The target is a putative universal stress protein from bacteria.

Target sequence: MKVLVAVDGSECSSHAVDALLERLWAKGTEFMVLSVNEPIYYEYAVPTSSAYVEQLNEARLEFKNYLSKLVIGVAGKIKEKLGIDAETRVAEGSIAESIVDEAESWNADLIVMGSHGRKGLQKFILGSVAEKVATHAPCSVEIVKTKQHETK

Starting minibinder sequence: QNPPRKVYIILDYKKKDDGTLYVLAYVFDPDDDDEDNNYYTVLVFKPDGEVEEDPKYKDKDDAEKRFEKLLAQ

The predicted pose of the binder on its target:
């Protein structure tokens, strides 16, 4: 069984990781931990200054480094709790499309993700990324909305 | 032809001291527009690897009551 775990550093994605770590998985299960470095689009005019372009490139590299540490950290939790060496990947592009495309190319059987991402509004049942992945994924999807039940 | 797929929205879960994991879920087929085929259930993951699914519930409250009952055992 091939399980793709999509993470973005939000509480929702952390809750999704916590939930998957509580389950006994079938022998031979493989994991990939994926995060997506989404481009920043927010200009009405294309900047031409070399200093401005350099600042944007530095910010993108720093965020990519953050995401790299994030996926490695989650893979570390999977190794510690489940004894499995997970693959890690940071993709570039639109978040929902990148998750779907990676699930297709890696031949995932299941996607595990949080209900909301870094920019999600909690008043909605699902964030826009989770909704798009649920609609377009080539496989089953588990969307975690909660942390573990508190009995007291 | 792709195999059948489902979306599981995990609404609540608890692992008990015996290692059994109970999962309250809302389940639907994203390719099926008929909401009457959507349902709530409790998934039970046993420590030996056996997985059981409770009956399908139309009402969230019925599935929640079942979930709480299983946790109280």
């Amino acid at each position: 069984m091939k399980v793709l775990v999509a993470v973005d550093g939000s509480e929702c994605s952390s809750h999704a990781v916590d939930a998957l770590l509580e389950r006994l998985w079938a022998k031979g299960t493989e994991f990939m931990v994926l995060s997506v470095n989404e481009p920043i689009y927010y200009e009405y005019a294309v900047p031409t200054s070399s200093a401005y372009v350099e600042q944007l490139n530095e910010a993108r590299l720093e965020f990519k480094n953050y995401l790299s540490k994030l996926v490695i950290g989650v893979a570390g939790k999977i190794k510690e709790k489940l004894g499995i060496d997970a693959e890690t990947r940071v993709a570039e592009g639109s978040i929902a499309e990148s998750i779907v495309d990676e699930a297709e190319s890696w031949n995932a059987d299941l996607i595990v993700m949080g209900s909301h991402g870094r920019k999600g509004l909690q008043k909605f049942i699902l964030g826009s990324v989770a909704e798009k992945v649920a609609t377009h994924a080539p496989c089953s999807v588990e969307i975690v909305k909660t942390k573990q039940h508190e009995t007291k | 032809q792709n195999p059948p797929r489902k979306v599981y929205i995990i609404l609540d879960y608890k692992k008990k001291d015996d290692g059994t994991l109970y999962v309250l879920a809302y389940v639907f087929d994203p390719d099926d527009d008929d909401e009457d085929n959507n349902y709530y259930t409790v998934l039970v993951f046993k420590p030996d690897g056996e997985v059981e699914e409770d009956p399908k519930y139309k009402d969230k409250d019925d599935a929640e009551k079942r979930f709480e009952k299983l946790l109280a055992q």

All structures and binding outcomes here are computed predictions, with no experimental measurements behind them.

## Mutant 1: I10Y/D12T

In the binder's first strand, I10 pairs its backbone with target I143 and K145 and packs against I143 and V144, while D12 rests on and hydrogen-bonds to target H149. With I10Y/D12T, binding probably deteriorates.

Y10 keeps the pairing and adds hydrogen bonds to target R23 and E142. T12 still bonds to H149, but both it and binder L71 stop packing there, which may outweigh the gains. The starting design stays.

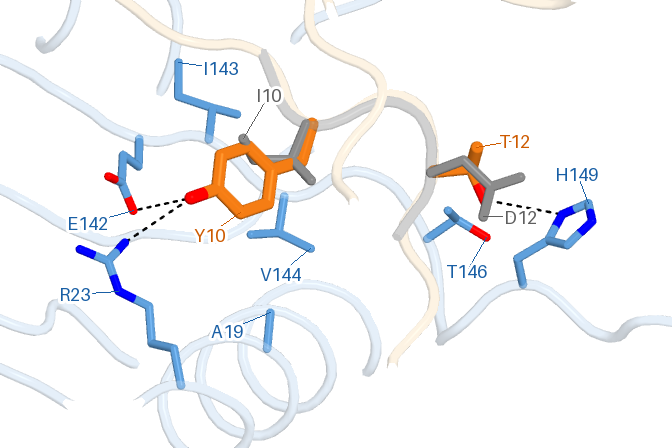
I10Y/D12T near target A19, R23, E142 and H149, with old side chains gray, new ones orange and target residues blue. In every panel, a dashed line is a polar contact in that particular model; the text counts only contacts that most of the models share.

## Mutant 2: V7F/Y13H

Binder V7 touches target A134, and Y13 lies against target A19 and T146 through Q148. V7F/Y13H is predicted to be a far worse binder than the best design so far.

No reliable pose emerges. Phenylalanine may crowd A134, or the smaller histidine may cover too little surface.

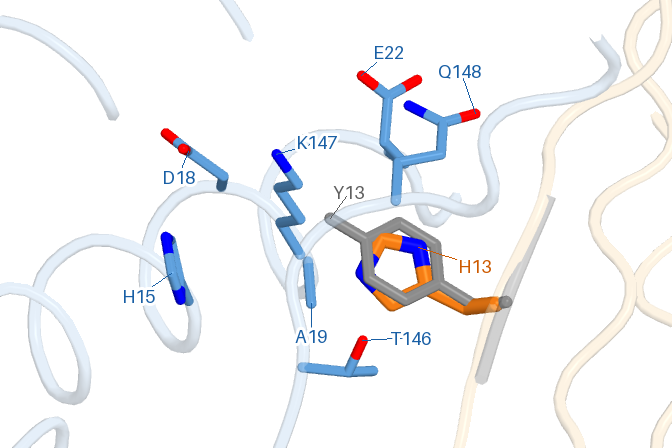
Y13H overlaid on the earlier pose, near target A19, T146, K147 and Q148.

## Mutant 3: I10W/E68N

This mutant enlarges binder I10, beside target V144, and neutralizes E68, a helix residue grazing target H149. I10W/E68N leaves predicted binding about the same.

W10 keeps the backbone pairing and packs on target A19, E142 and V144, while N68 makes no lasting contact. Position 10 apparently has room for a large ring, but neither mutation is kept.

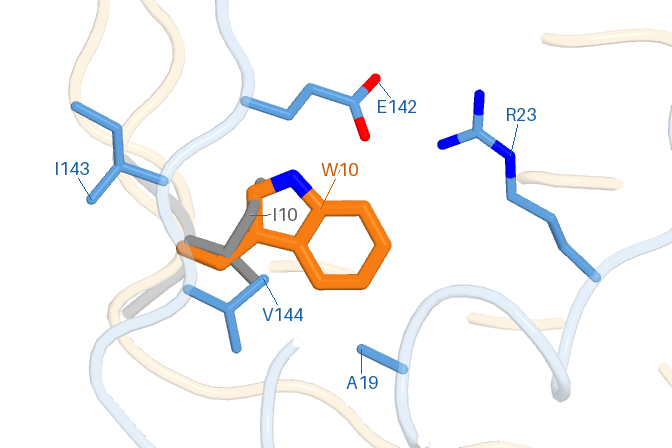
I10W near target A19, E142 and V144.

## Mutant 4: R5E/K14L

Binder R5, in a loop, hydrogen-bonds to the backbone of target A134, T135 and A137, and K14 lies against target Q148 and H149. In silico, R5E/K14L should lower affinity sharply.

The complex cannot be modelled with confidence. Glutamate cannot donate arginine's hydrogen bonds to backbone carbonyls, a plausible cause, though leucine may contribute.

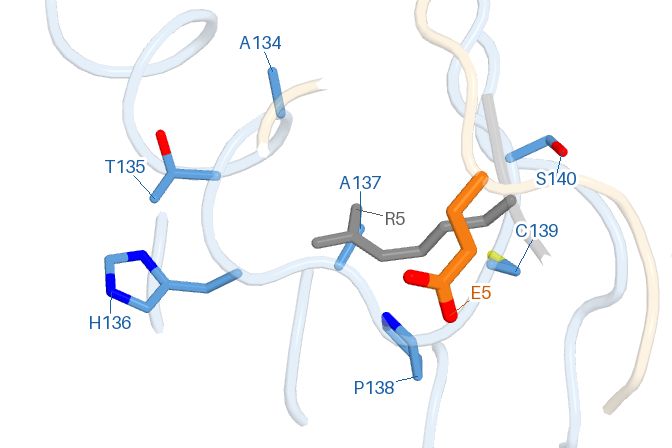
R5E near target A134, T135 and A137.

## Mutant 5: Y13F/F45V

Binder Y13 hydrogen-bonds to the backbone of target Q148, and F45, in the third strand, packs on target R23. For Y13F/F45V, binding probably deteriorates greatly.

The binder's placement becomes uncertain. Losing the tyrosine hydroxyl would fit the Y13H result too, but each comes with a second mutation.

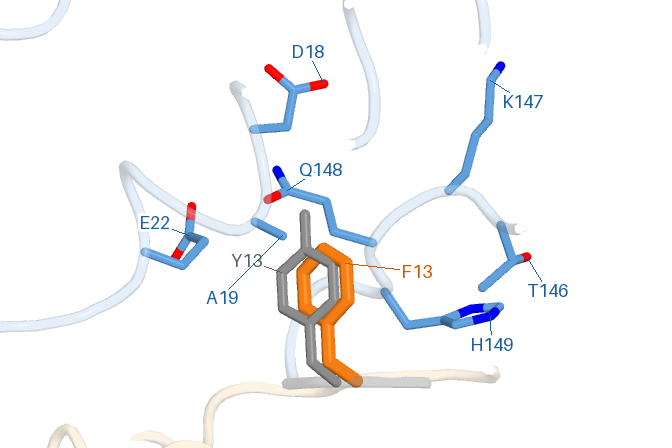
Y13F near target A19, E22 and Q148.

## Mutant 6: D12V/L71F

Binder D12 and the helix residue L71 both touch target H149. D12V/L71F is expected to bind much worse than the best design so far.

Neither replacement holds H149, and binder Y13 loses its backbone bond to that residue. Valine cannot replace aspartate's side-chain hydrogen bond, which may help loosen this end of the strand.

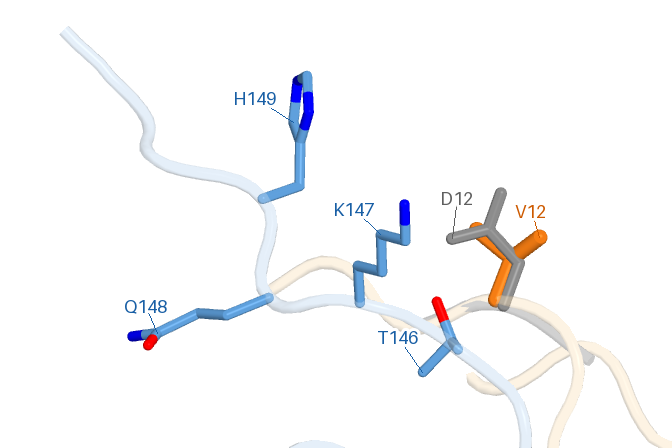
D12V near target T146 and H149.

## Mutant 7: K6N/F67W

Binder K6 bonds to target S140 and V141 through its backbone, while F67, in the helix, packs on target H149. K6N/F67W makes the binder worse in the prediction.

N6 preserves the backbone bonds, but W67 and binder D12 both lose H149. The larger ring may disturb the cluster around that histidine.

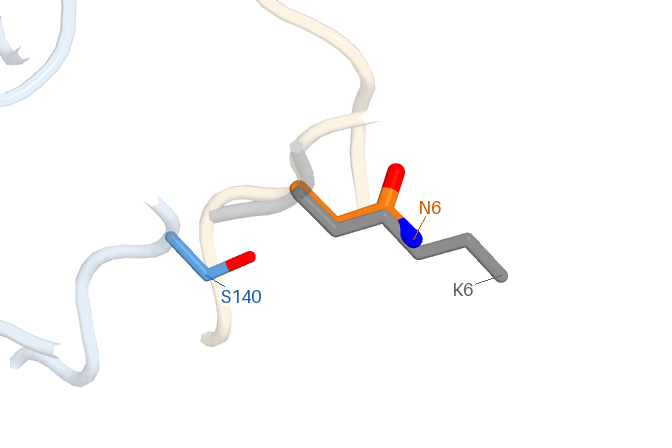
K6N beside target S140.

## Mutant 8: R5V/D12S

Binder R5 bonds to the backbone around target A134, and D12 to target H149, at opposite ends of the first strand. In silico, R5V/D12S should reduce affinity substantially.

No dependable arrangement is found. Valine has no side-chain donors and serine is shorter than aspartate, so both ends may lose their hold.

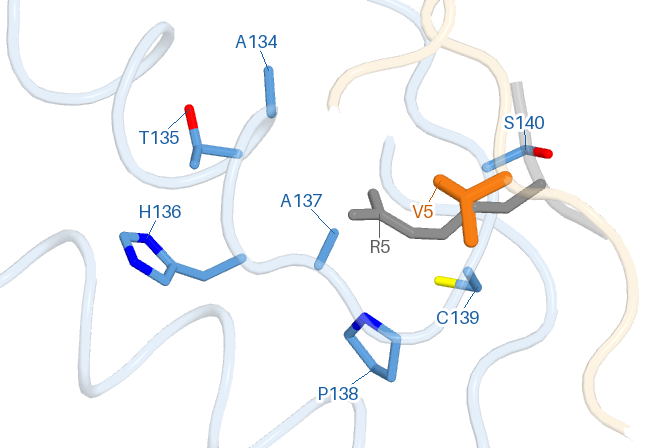
R5V near target A134, T135 and A137.

## Mutant 9: K15S/F45L

Binder K15 forms a salt bridge with target E22 and bonds to its backbone, while F45 rests on target R23. With K15S/F45L, binding probably becomes much weaker.

L45 still packs on R23, but S15 only brushes E22, and several neighboring contacts disappear. Losing lysine's reach and charge is the likelier cause.

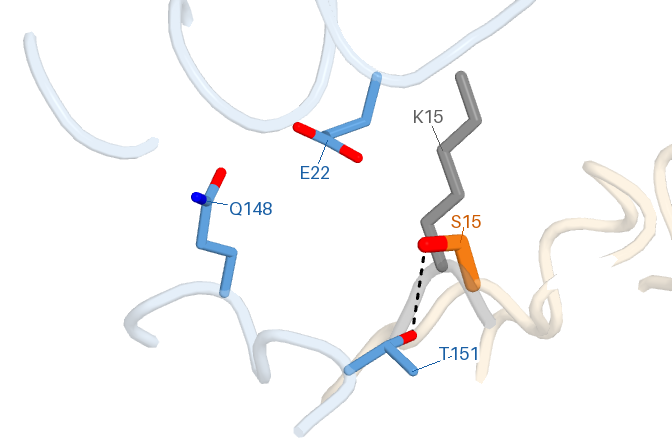
K15S near target E22 and Q148.

## Mutant 10: I9E/L71I

Binder I9 packs against target L126 and K145, and L71 against target H149. I9E/L71I is modelled as a far poorer binder than the best design so far.

Its pose is unresolved. A charge beside the nonpolar L126 is plausibly costly, although isoleucine's branching could also disturb the helix.

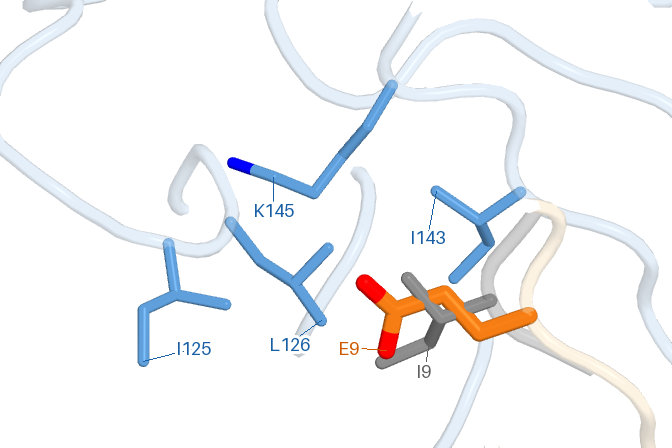
I9E overlaid on the earlier pose, near target L126 and K145.

## Mutant 11: R5K/Y8E

Binder R5 bonds to the backbone of target A134, T135 and A137, and Y8 packs on target E142. R5K/Y8E makes predicted binding much worse.

K5 keeps only the A137 bond, suggesting that charge alone cannot replace arginine's broad, hydrogen-bonding tip. E8 retains its backbone pairing but sits near the like charge of E142, probably adding repulsion.

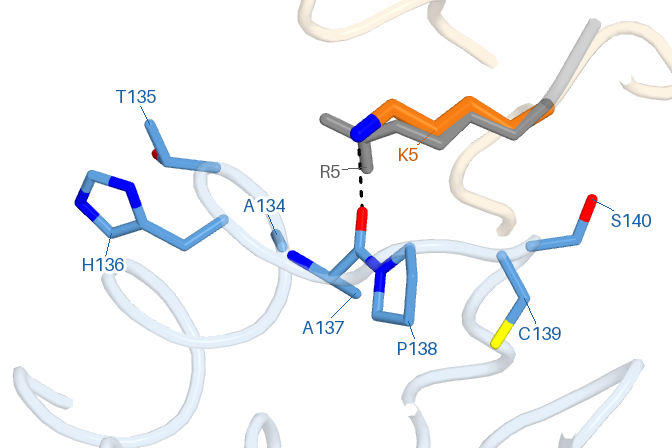
R5K near target A134, T135, A137 and C139.

## Mutant 12: R5F/I10M

Besides hydrogen bonding, binder R5 packs on target A137 and C139, while I10 touches target I143 and V144. In silico, R5F/I10M should lower affinity.

F5 lies against target P138 and C139 without hydrogen bonds, and M10 packs only on V144. The ring may partly compensate for the missing bonds, since the drop is milder than in other R5 mutants.

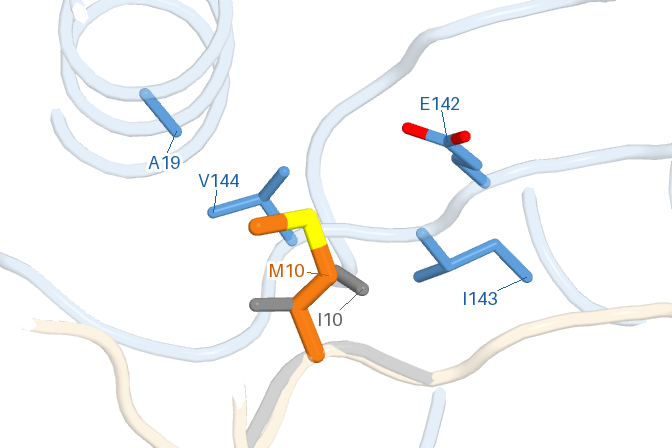
I10M near target I143 and V144.

## Mutant 13: R5K/I9K

Lysines replace binder R5, which bonds to the backbone around target A134, and I9, which touches target L126 and K145. For R5K/I9K, binding probably deteriorates severely.

The prediction settles on no convincing pose. K9 would bring charge near L126 and the positive K145, possibly compounding the lost bonds seen earlier with K5.

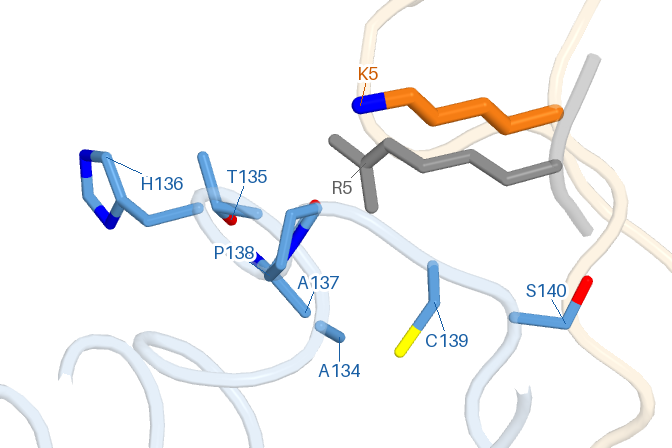
R5K overlaid on the earlier pose, near target A134, T135 and A137.

## Mutant 14: K14R/L21N

Binder K14 packs on target Q148 and H149, and L21, in the second strand, on target E22 and R23. K14R/L21N is predicted to bind far worse than the best design so far.

R14 merely skims H149, while N21 trades packing for a bond to E22's backbone. Binder D12 and Y13 also lose contacts, so reduced packing may unsettle the whole area.

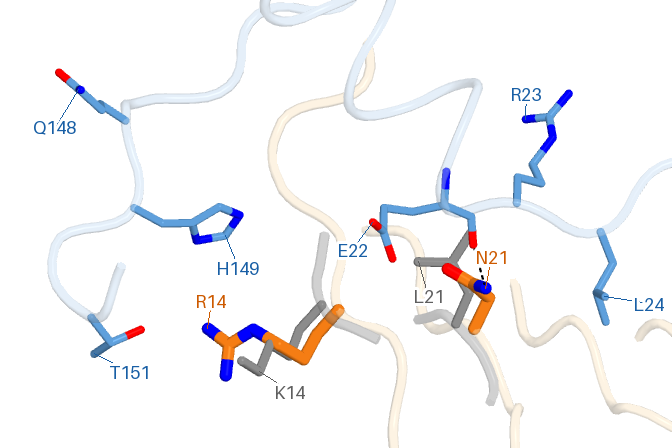
K14R/L21N near target E22, R23, Q148 and H149.

## Mutant 15: K14Y/F45Q

Binder K14 lies along target Q148 and H149, and F45 against target R23. K14Y/F45Q makes the binder better in the prediction.

Y14 keeps both contacts and reaches target T151. Q45 packs on target L24 and hydrogen-bonds to its backbone. The broad ring, the new bond or both may be responsible. This becomes the best design so far.

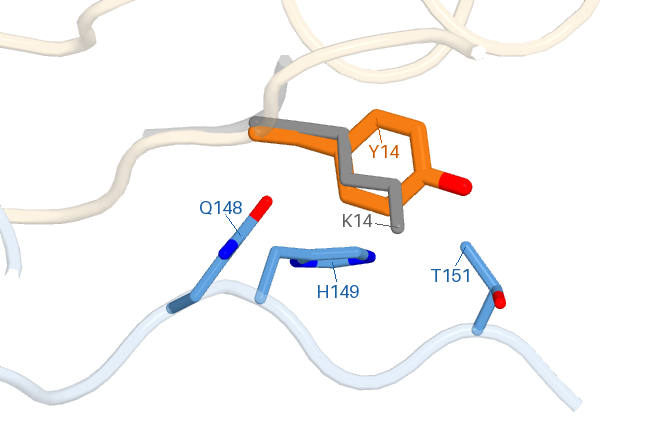
K14Y near target Q148, H149 and T151.

## Mutant 16: P4S/K6R

Binder P4, in a loop, has no consistent target contact, and K6 bonds to target S140 and V141 through its backbone. In silico, P4S/K6R should raise affinity beyond that of the K14Y/F45Q design.

S4 also stays clear of the target, and R6 makes the same backbone bonds, so the contacts do not explain the gain. Both mutations are carried forward.

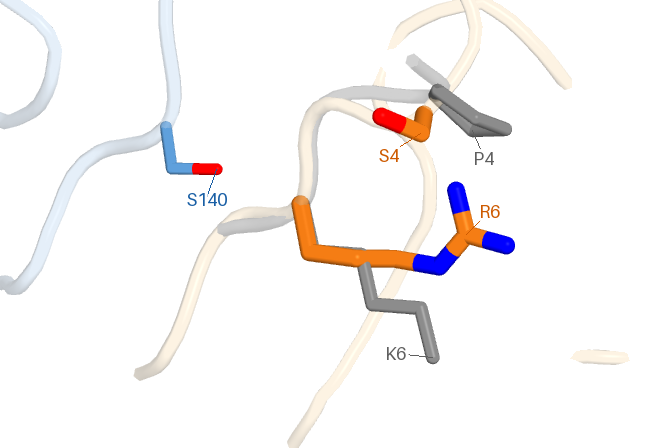
P4S/K6R near target S140.

## Mutant 17: I10L/Y14Q

In the best design so far, binder I10 packs on target V144, and Y14 on target Q148, H149 and T151. With I10L/Y14Q, binding probably deteriorates.

L10 matches isoleucine's contacts, but Q14 makes no stable ones, and binder Y13 loses Q148. This points toward the aromatic ring at position 14 without isolating it. Neither mutation is kept.

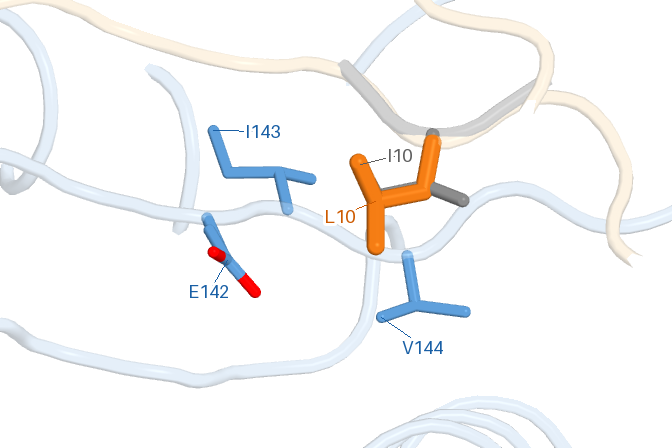
I10L near target I143 and V144.

## What the predictions favor

The best design overall is mutant 16, carrying P4S/K6R/K14Y/F45Q. It has a confidently modelled interface and is predicted to bind better than the starting design.

Final sequence: QNPSRRVYIILDYYKKDDGTLYVLAYVFDPDDDDEDNNYYTVLVQKPDGEVEEDPKYKDKDDAEKRFEKLLAQ

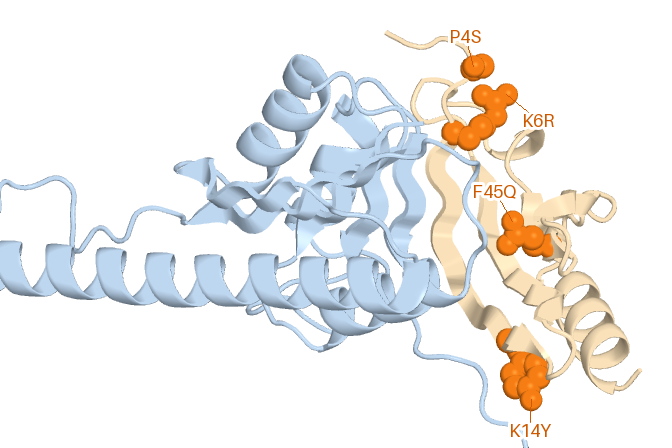
The final complex, with the target pale blue, the binder pale orange and mutated side chains as orange spheres.

The predictions favor a binder strand whose positions 6, 8 and 10 pair with the target backbone from V141 to K145. At one end, they favor arginine at binder position 5, donating hydrogen bonds to target A134, T135 and A137. Along the strand, the preferred binder residues are the nonpolar V7 and I9 and an uncharged Y8 beside target E142. Position 10 appears able to accommodate more bulk, with no evident benefit.

At the other end, the favored design surrounds target H149 with binder D12, F67 and L71, and lays tyrosines 13 and 14 along target Q148. Binder K15 and L21 engage target E22, and Q45 bonds to the backbone of target L24.

Because mutations come in pairs, these individual preferences remain inferences. The predictions argue against replacing binder R5 or Y13, putting an acid beside target E142 or a charge beside L126, shortening binder K15, and disturbing the residues that hold target H149.